# Mutating a nanobody against a PRC-barrel protein

The surface this nanobody covers is a broad one, spanning short strands, the side of a helical stretch and several loops, with both greasy and charged patches. It belongs to a PRC-barrel domain-containing protein from the Erythrobacter/Porphyrobacter group. All structures and binding outcomes here are computational estimates, and none has been measured.

Target: MKTLKLALLAGALAVTPAAAMAQEVGATIYGNDGNPVGTVSEIDDQVVVIDTGKHKAAVPVSMLYDADAGKSVNATRDQVDTMMDQRVAEANAKRDAALVVGASVVSAGGRDVGKLTEVDLAADRILLESPQGMLQMRKEHFAVNPQGQLAVLYSRDQIASAATGGGAAKTTGGAS

Starting nanobody: EVQLVESGGGLVQAGGSLRLSCVASGILIRGAPMAWYRQPPGNERDWVATIVGDDTDYADSVKGRFTVSRDNAKNTLYLQMNSLEPEDTATYYCWDMKYQIWGQGTLVTVSS

This is the structural model for those sequences.
């Protein structure tokens, strides 16, 4: 067995330092089909975040491999996006079915925060009546929790603070 | 693949401490609404703690004893559990609200 010094740097002329840094922010990560999956948006010594344009996927650095196109993962962009789209679509379907006038709403922690008085899913406008006032919210601010309750993605204190201006129909300042 | 993996559970005497970890892959936890739940033997899952951005909230039964936090660089959610009581015995799960994904859980047993 001859001296293969596996200096990771000893790949002959295989890689220039700047061009081979596929793990740097902004670098392209490729799929098992040789096409781009996305670009690195965050990175550390254990995790790479790949932005597909539609989703941000956190991948262990150990799952990256070298291929002809560059640093790669064992999936295509379409496979990553489809899987993540399906999970989101299932959650959104439950959420949209729960967004009805009169529905009770809990905080992210399951504590009562109020009820819905207006729901216009097409306009993305939902009105939450709380003891501290009215809040105008959007579909993306809600989810169905494991107990099947309609929840806002905020703590009870965050909702109370946003509503405390005594205001009718306010848009929450921290909601998005 | 998208998954959450809990670890750090085990057997501990009352009054003890444990730190649970939940490592996320496939999804980014930075700023995301995430929670810890627990399922006592023979019971339903109960909410324990939530983190949204930097804001945290806790069930009354654990407030002051448990602390939820996250390490964005490691894509990991933590639950520090202090002053453990036998009533804290449960399988602990992390949960991502946006994708509605559960981990497989880690068992915590608190003996008297």
């Amino acid at each position: 067995m001859k001296t293969l010094k596996l200096a990771l740097l000893a790949g002959a002329l295989a890689v220039t330092p700047a061009a081979a840094m596929a793990q740097e922010v902004g670098a392209t990560i490729y799929g098992n089909d040789g096409n781009p999956v996305g670009t690195v948006s965050e990175i550390d010594d254990q995790v790479v975040v790949i932005d597909t344009g539609k989703h941000k996927a956190a991948v262990p650095v150990s799952m990256l491999y070298d291929a002809d196109a560059g640093k790669s993962v064992n999936a295509t962009r379409d496979q990553v996006d489809t899987m993540m789209d399906q999970r989101v679509a299932e959650a959104n379907a439950k959420r949209d079915a729960a967004l009805v006038v009169g529905a009770s709403v809990v905080s992210a922690g399951g504590r009562d925060v109020g009820k819905l008085t207006e729901v216009d899913l097409a306009a993305d406008r939902i009105l939450l009546e709380s003891p501290q006032g009215m809040l105008q919210m959007r579909k993306e601010h809600f989810a169905v929790n494991p107990q099947g309750q309609l929840a806002v993605l905020y703590s009870r204190d965050q909702i109370a603070s946003a509503a405390t201006g005594g205001g009718a129909a306010k848009t929450t300042g921290g909601a998005s | 693949e998208v998954q959450l993996v809990e670890s750090g559970g085990g057997l501990v005497q009352a009054g003890g401490s444990l730190r649970l970890s939940c490592v996320a892959s496939g999804i980014l936890i930075r700023g995301a609404p995430m929670a810890w739940y627990r399922q006592p033997p023979g019971n339903e899952r109960d909410w324990v703690a939530t983190i949204v951005g930097d804001d945290t909230d806790y069930a009354d039964s654990v407030k002051g004893r448990f602390t939820v936090s996250r390490d964005n660089a490691k894509n990991t959610l933590y639950l520090q559990m202090n002053s453990l009581e036998p009533e804290d015995t449960a399988t602990y799960y992390c949960w991502d609200m946006k994708y509605q994904i559960w981990g497989q859980g880690t068992l915590v047993t608190v003996s008297s």

Numbering is sequential along each chain, with no antibody scheme. Each mutant is compared with the parent sequence, meaning the best design so far.

## Lysine 98 to arginine, glutamine 100 to aspartate

In CDR3, Lys98 grazes the target's Ala91, while Gln100 rests on it and hydrogen-bonds to Lys94 and the Val144 backbone. The double mutant is predicted to outperform the parent. Asp100 forms a salt bridge with the target's Lys94, the likelier cause since Arg98 makes only glancing contact. Both mutations carry forward.

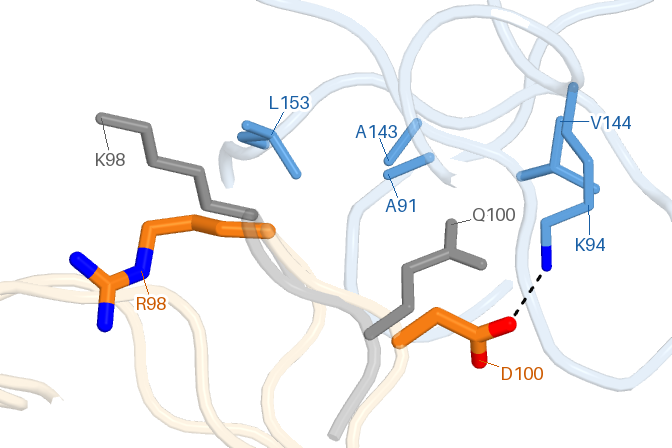
Positions 98 and 100 near target Ala91 and Lys94, with old side chains gray, new ones orange and target residues blue. Throughout, dashed lines are the polar contacts of just the one model drawn; the description keeps to bonds found in a majority of the models.

## Leucine 28 to phenylalanine, arginine 30 to phenylalanine

In CDR1, Leu28 lies against the target's Val49 and Ala58, and Arg30 pairs with Glu42 and Asp44. With these mutations, the modelled complex seems far more loosely bound. No reliable binding arrangement emerges. Lost salt bridges or aromatic crowding could be responsible.

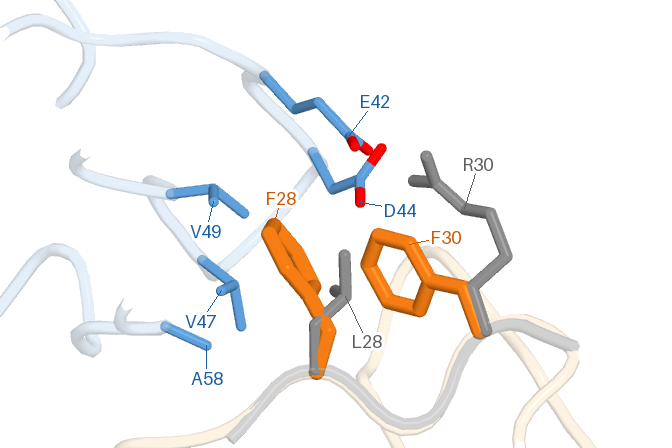
Phe28 and Phe30 overlaid on the parent's pose, near target Glu42, Asp44 and Val49.

## Proline 33 to leucine, aspartate 57 to glycine

Pro33 touches the target's Leu153, and Asp57 in CDR2 pairs with Arg111. This mutant looks like a much worse binder in the prediction, with no dependable placement. Glycine cannot keep the salt bridge, though the leucine may also contribute.

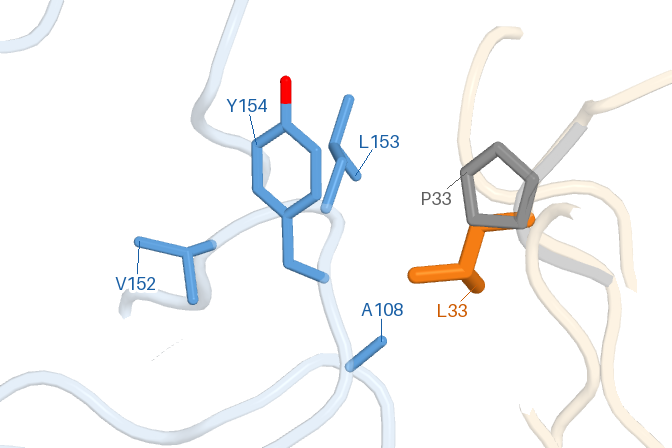
Leu33 overlaid on the parent's pose, near target Ala108 and Leu153.

## Aspartate 55 to glutamine

Asp55 hydrogen-bonds to the target's Ser155 and Gln158. Per the model, glutamine probably impairs recognition. It still touches Gln158 but makes neither bond, so the longer side chain may fit poorly here.

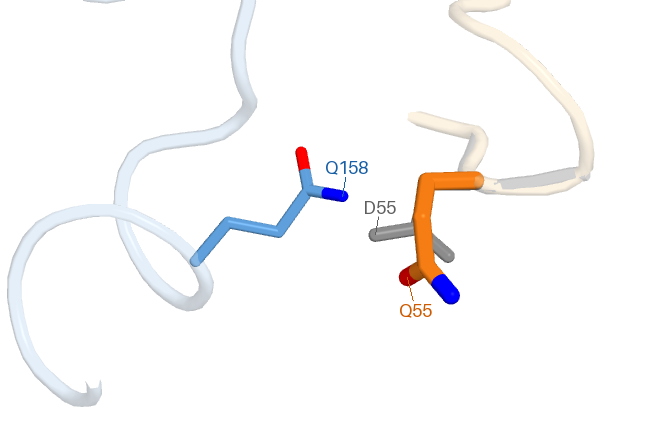
Gln55 beside target Gln158, with the parent overlaid on the new pose.

## Glycine 26 to tyrosine

Gly26 in CDR1 makes a backbone-to-backbone hydrogen bond with the target's Ala58. Tyrosine is likely an improvement in predicted binding. The bond survives, and the ring settles among the target's Ala57, Val59, Met63, Val80 and Met83, apparently filling a hydrophobic pocket that glycine leaves empty. Tyr26 joins the parent sequence.

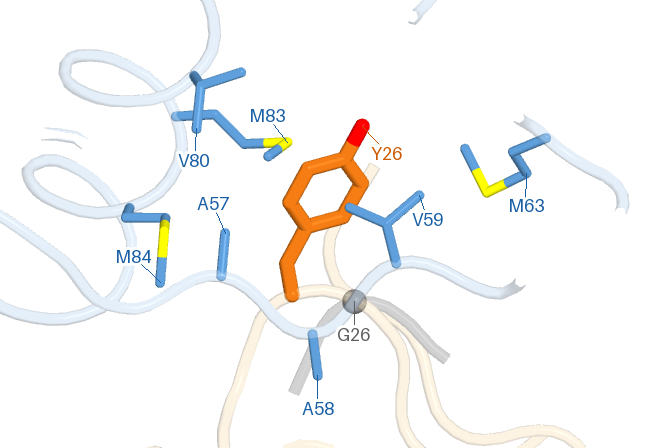
Tyr26 among target Ala57, Val59, Met63, Val80 and Met83.

## Threonine 50 to valine

Thr50 sits against the target's Ala108 and Gly109. The computed verdict is essentially unchanged binding. The similarly shaped valine keeps those contacts, suggesting the hydroxyl adds little in this parent. Threonine stays.

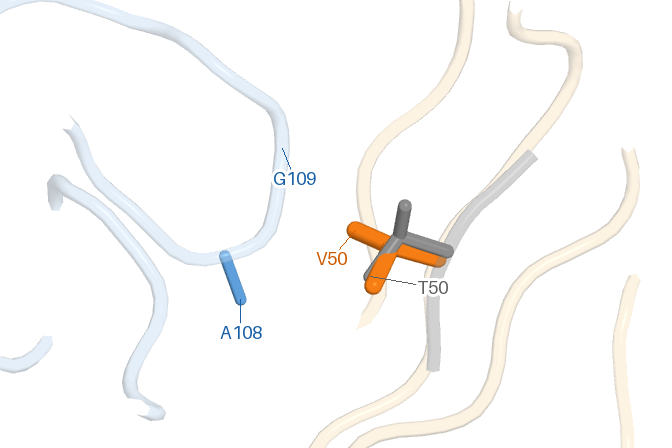
Val50 beside target Ala108 and Gly109.

## Tyrosine 26 to arginine, aspartate 57 to lysine

Tyr26 fills the target's hydrophobic pocket, and Asp57 pairs with its Arg111. The nanobody carrying both mutations is predicted to fall far short of the parent. It finds no convincing pose, plausibly because one positive charge enters a greasy site and another faces arginine.

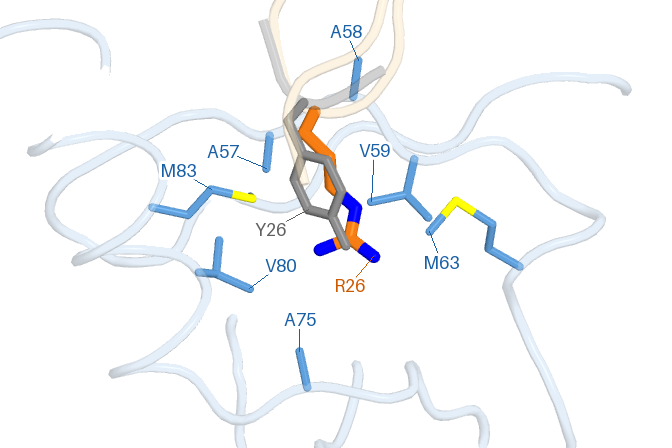
Arg26 overlaid on the parent's pose, near target Val59, Met63 and Met83.

## Tyrosine 26 to glycine, leucine 28 to threonine

Alongside Tyr26 in its pocket, Leu28 contacts the target's Val49 and Lys56. With this pair, the complex seems much more loosely bound in the model. Gly26 retains only the backbone bond, and Thr28 loses Val49. The loss of hydrophobic packing probably explains it.

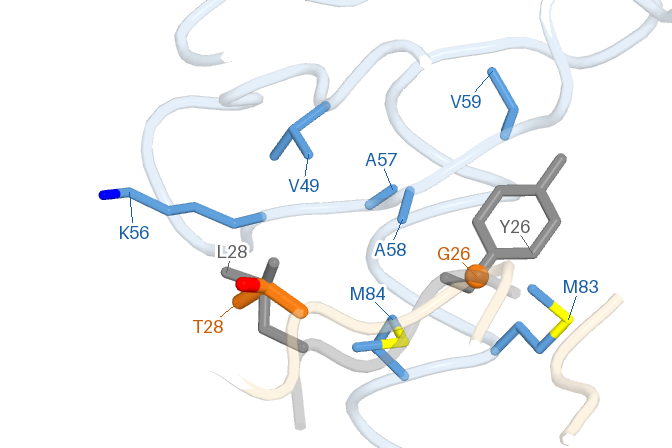
Gly26 and Thr28 near target Val49, Lys56 and Ala58.

## Methionine 97 to isoleucine

Met97 in CDR3 reaches the target's Ala108, Ala151 and Leu153. The isoleucine mutant looks like a worse binder by prediction. Only the Leu153 contact remains. Branching close to the backbone may be awkward here, though the contacts alone cannot establish that.

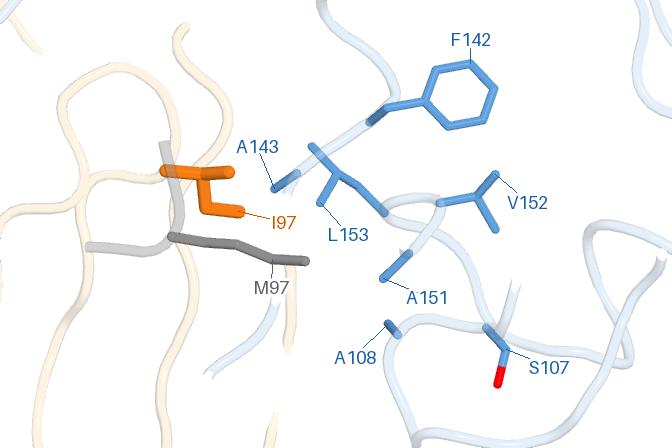
Ile97 near target Ala108, Ala151 and Leu153.

## Aspartate 57 to tyrosine

Asp57 supplies a salt bridge to the target's Arg111. Per the model, tyrosine probably weakens recognition. It instead touches Ser155 and hydrogen-bonds to Gln158 on the target, which evidently fails to compensate. This single mutation supports the value of the charge pair.

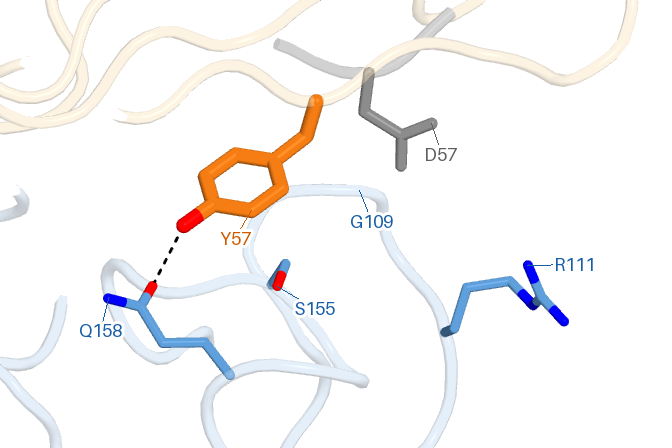
Tyr57 near target Arg111, Ser155 and Gln158.

## Tyrosine 26 to asparagine, arginine 30 to glycine

Tyr26 occupies the pocket, while Arg30 pairs with the target's Glu42. These mutations are likely a large setback for predicted binding. No trustworthy pose results, perhaps because CDR1 gives up its hydrophobic anchor and its salt bridge together.

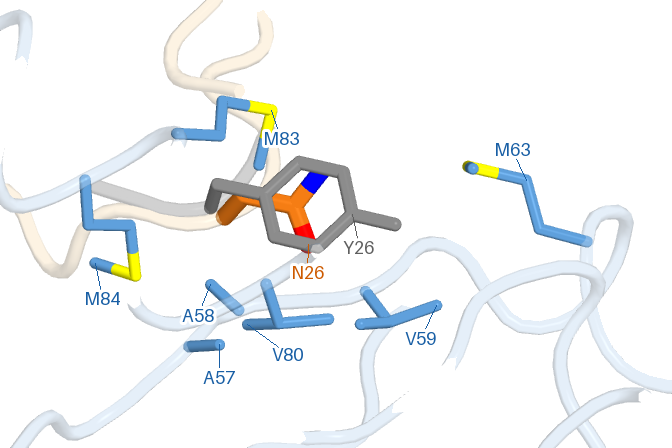
Asn26 overlaid on the parent's pose, near target Val59, Met63 and Met83.

## Proline 33 to valine, methionine 97 to alanine

Both residues touch the target's Leu153, and Met97 also reaches Ala108 and Ala151. The computed verdict is improved binding. Val33 and Ala97 keep the Leu153 contact, while the binder's Tyr37 and Arg45 engage the target's Gln147, and Thr50 bonds to the Ala108 backbone.

Alanine sheds the same contacts as isoleucine, so methionine's reach seems dispensable. A smaller residue may let this face settle differently, but neither mutation is tested alone. Both are kept.

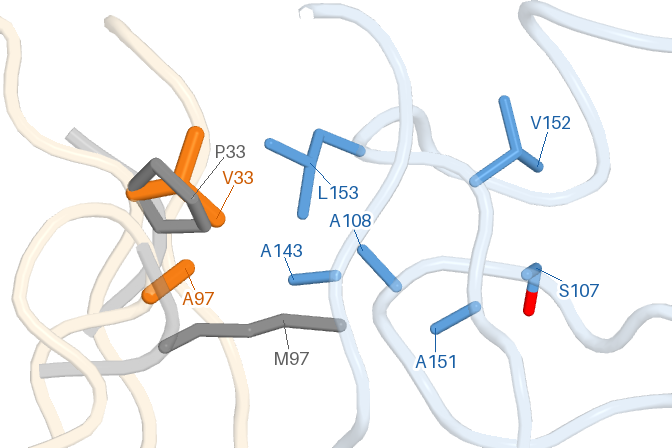
Val33 and Ala97 near target Ala108, Ala151 and Leu153.

## Isoleucine 101 to glutamate

Ile101 leans on the target's Arg87. The glutamate mutant is predicted to roughly match the parent. It gains a salt bridge to Arg87, but the binder's Asp100 loses a backbone hydrogen bond to that residue, possibly an even trade. Isoleucine stays.

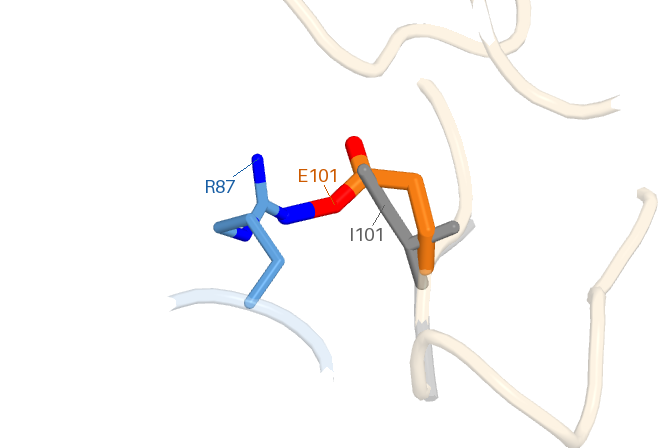
Glu101 beside target Arg87.

## Tyrosine 26 to glycine, aspartate 100 to glutamine

Tyr26 sits in the pocket, and Asp100 engages the target's Arg87, Ala91 and Lys94. With both reverted, the modelled complex seems far more loosely bound. Gly26 keeps just its backbone bond, and Gln100 touches the target's Ala91 and Val144 with no salt bridge. Both losses probably contribute.

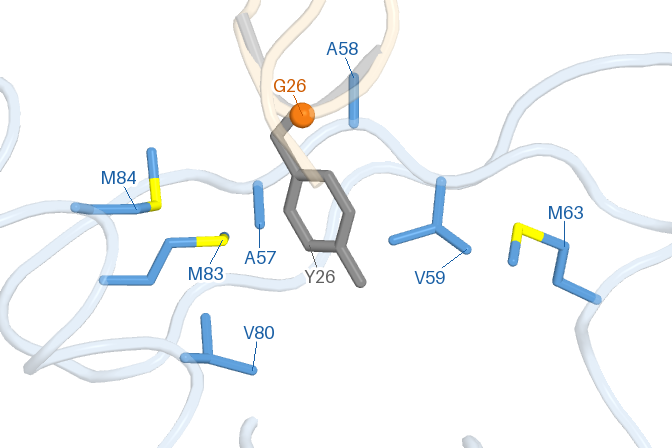
Gly26 near target Ala58, Val59 and Met83.

## Aspartate 55 to serine

In the current parent, Asp55 hydrogen-bonds only to the target's Gln158. The serine mutant looks neither better nor worse in the prediction. It hardly reaches Gln158, so that bond seems expendable, and glutamine's earlier trouble may reflect its length or the different parent. Aspartate stays.

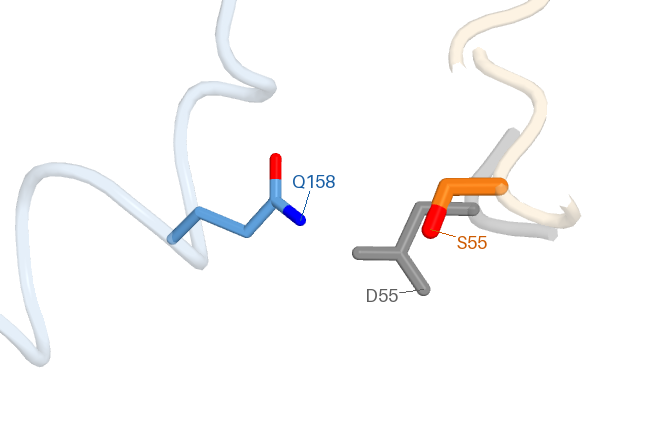
Ser55 near target Gln158.

## Glycine 31 to tyrosine

Gly31 just brushes the target's terminal Ser176. Per the model, tyrosine probably leaves recognition intact. The ring finds no steady partner, suggesting that bulk adds little without a surface to meet it. Glycine stays.

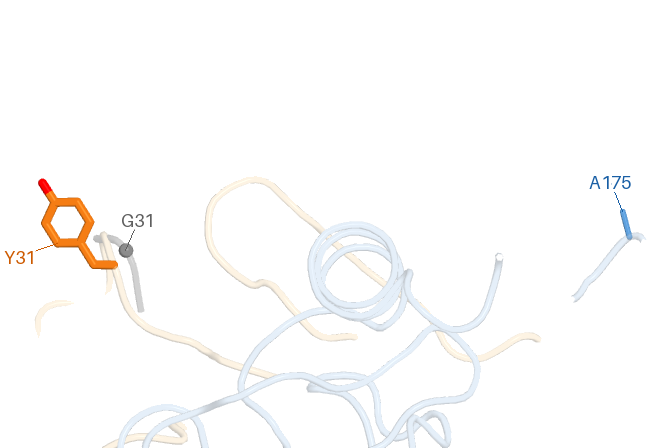
Tyr31 with target Ala175.

## Valine 33 to tyrosine, valine 52 to phenylalanine

Val33 contacts the target's Leu153, while Val52 in CDR2 only skims Ala108, Leu153 and Gln158. The pair is likely an improvement in modelled binding. Tyr33 keeps the Leu153 contact, and Phe52 lies against the target's Ala108, Tyr154 and Ser155. The rings may fill space the valines leave open, though their shares cannot be separated. Both carry forward.

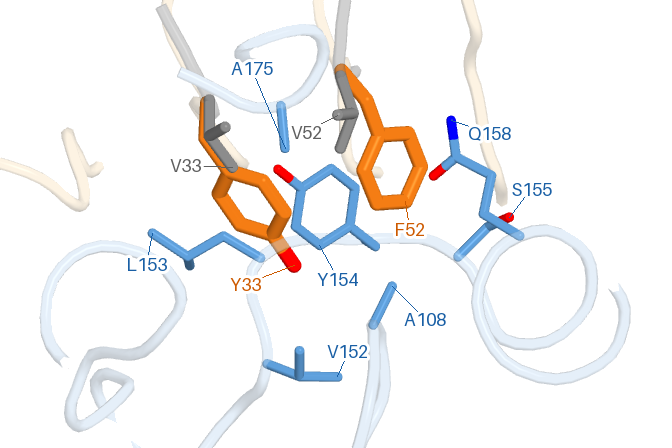
Tyr33 and Phe52 near target Ala108, Leu153, Tyr154 and Ser155.

## Tyrosine 33 to threonine, aspartate 100 to glutamine

Tyr33 rests on the target's Leu153, and Asp100 contacts Arg87 and Ala91 while pairing with Lys94. The computed verdict is reduced binding. Thr33 still touches Leu153, and Gln100 bonds to the target's Ala91 and Val144 backbones but lacks the salt bridge. The missing charge, the smaller residue at 33, or both could be responsible.

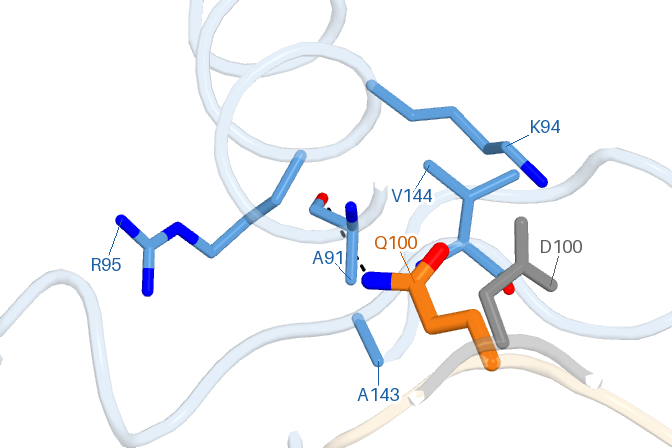
Gln100 near target Ala91, Lys94 and Val144.

## What this target wants from a binder

The best design carries Tyr26, Tyr33, Phe52, Ala97, Arg98 and Asp100. It is predicted to bind far better than the start, with a confidently modelled interface.

Final nanobody: EVQLVESGGGLVQAGGSLRLSCVASYILIRGAYMAWYRQPPGNERDWVATIFGDDTDYADSVKGRFTVSRDNAKNTLYLQMNSLEPEDTATYYCWDARYDIWGQGTLVTVSS

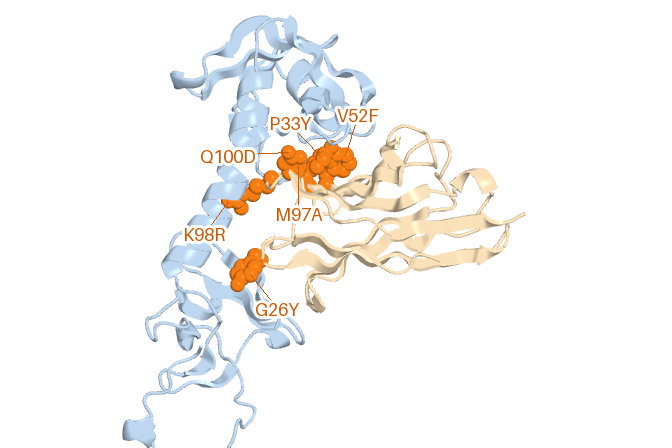
The final complex, with the target pale blue, the binder pale orange and side chains that differ from the start as orange spheres.

The predictions favor tyrosine at binder position 26, filling the target's pocket around Val59, Met63, Val80 and Met83. This is the clearest gain from a single mutation. They also favor complementary charges: Asp57 facing the target's Arg111 and, on evidence from double mutants only, Arg30 facing Glu42 and Asp44, and Asp100 facing Lys94.

Paired mutations further support keeping Leu28 against the target's Val49, and covering its Ala108 and Leu153 region with aromatics at 33 and 52 beside a small residue at 97. Binder positions 31, 50, 55 and 101 each tolerate a substitution without predicted gain.

The predictions argue against emptying the pocket or putting a charged or small polar residue in it, removing those salt bridges, and using glutamine at 55 or isoleucine at 97.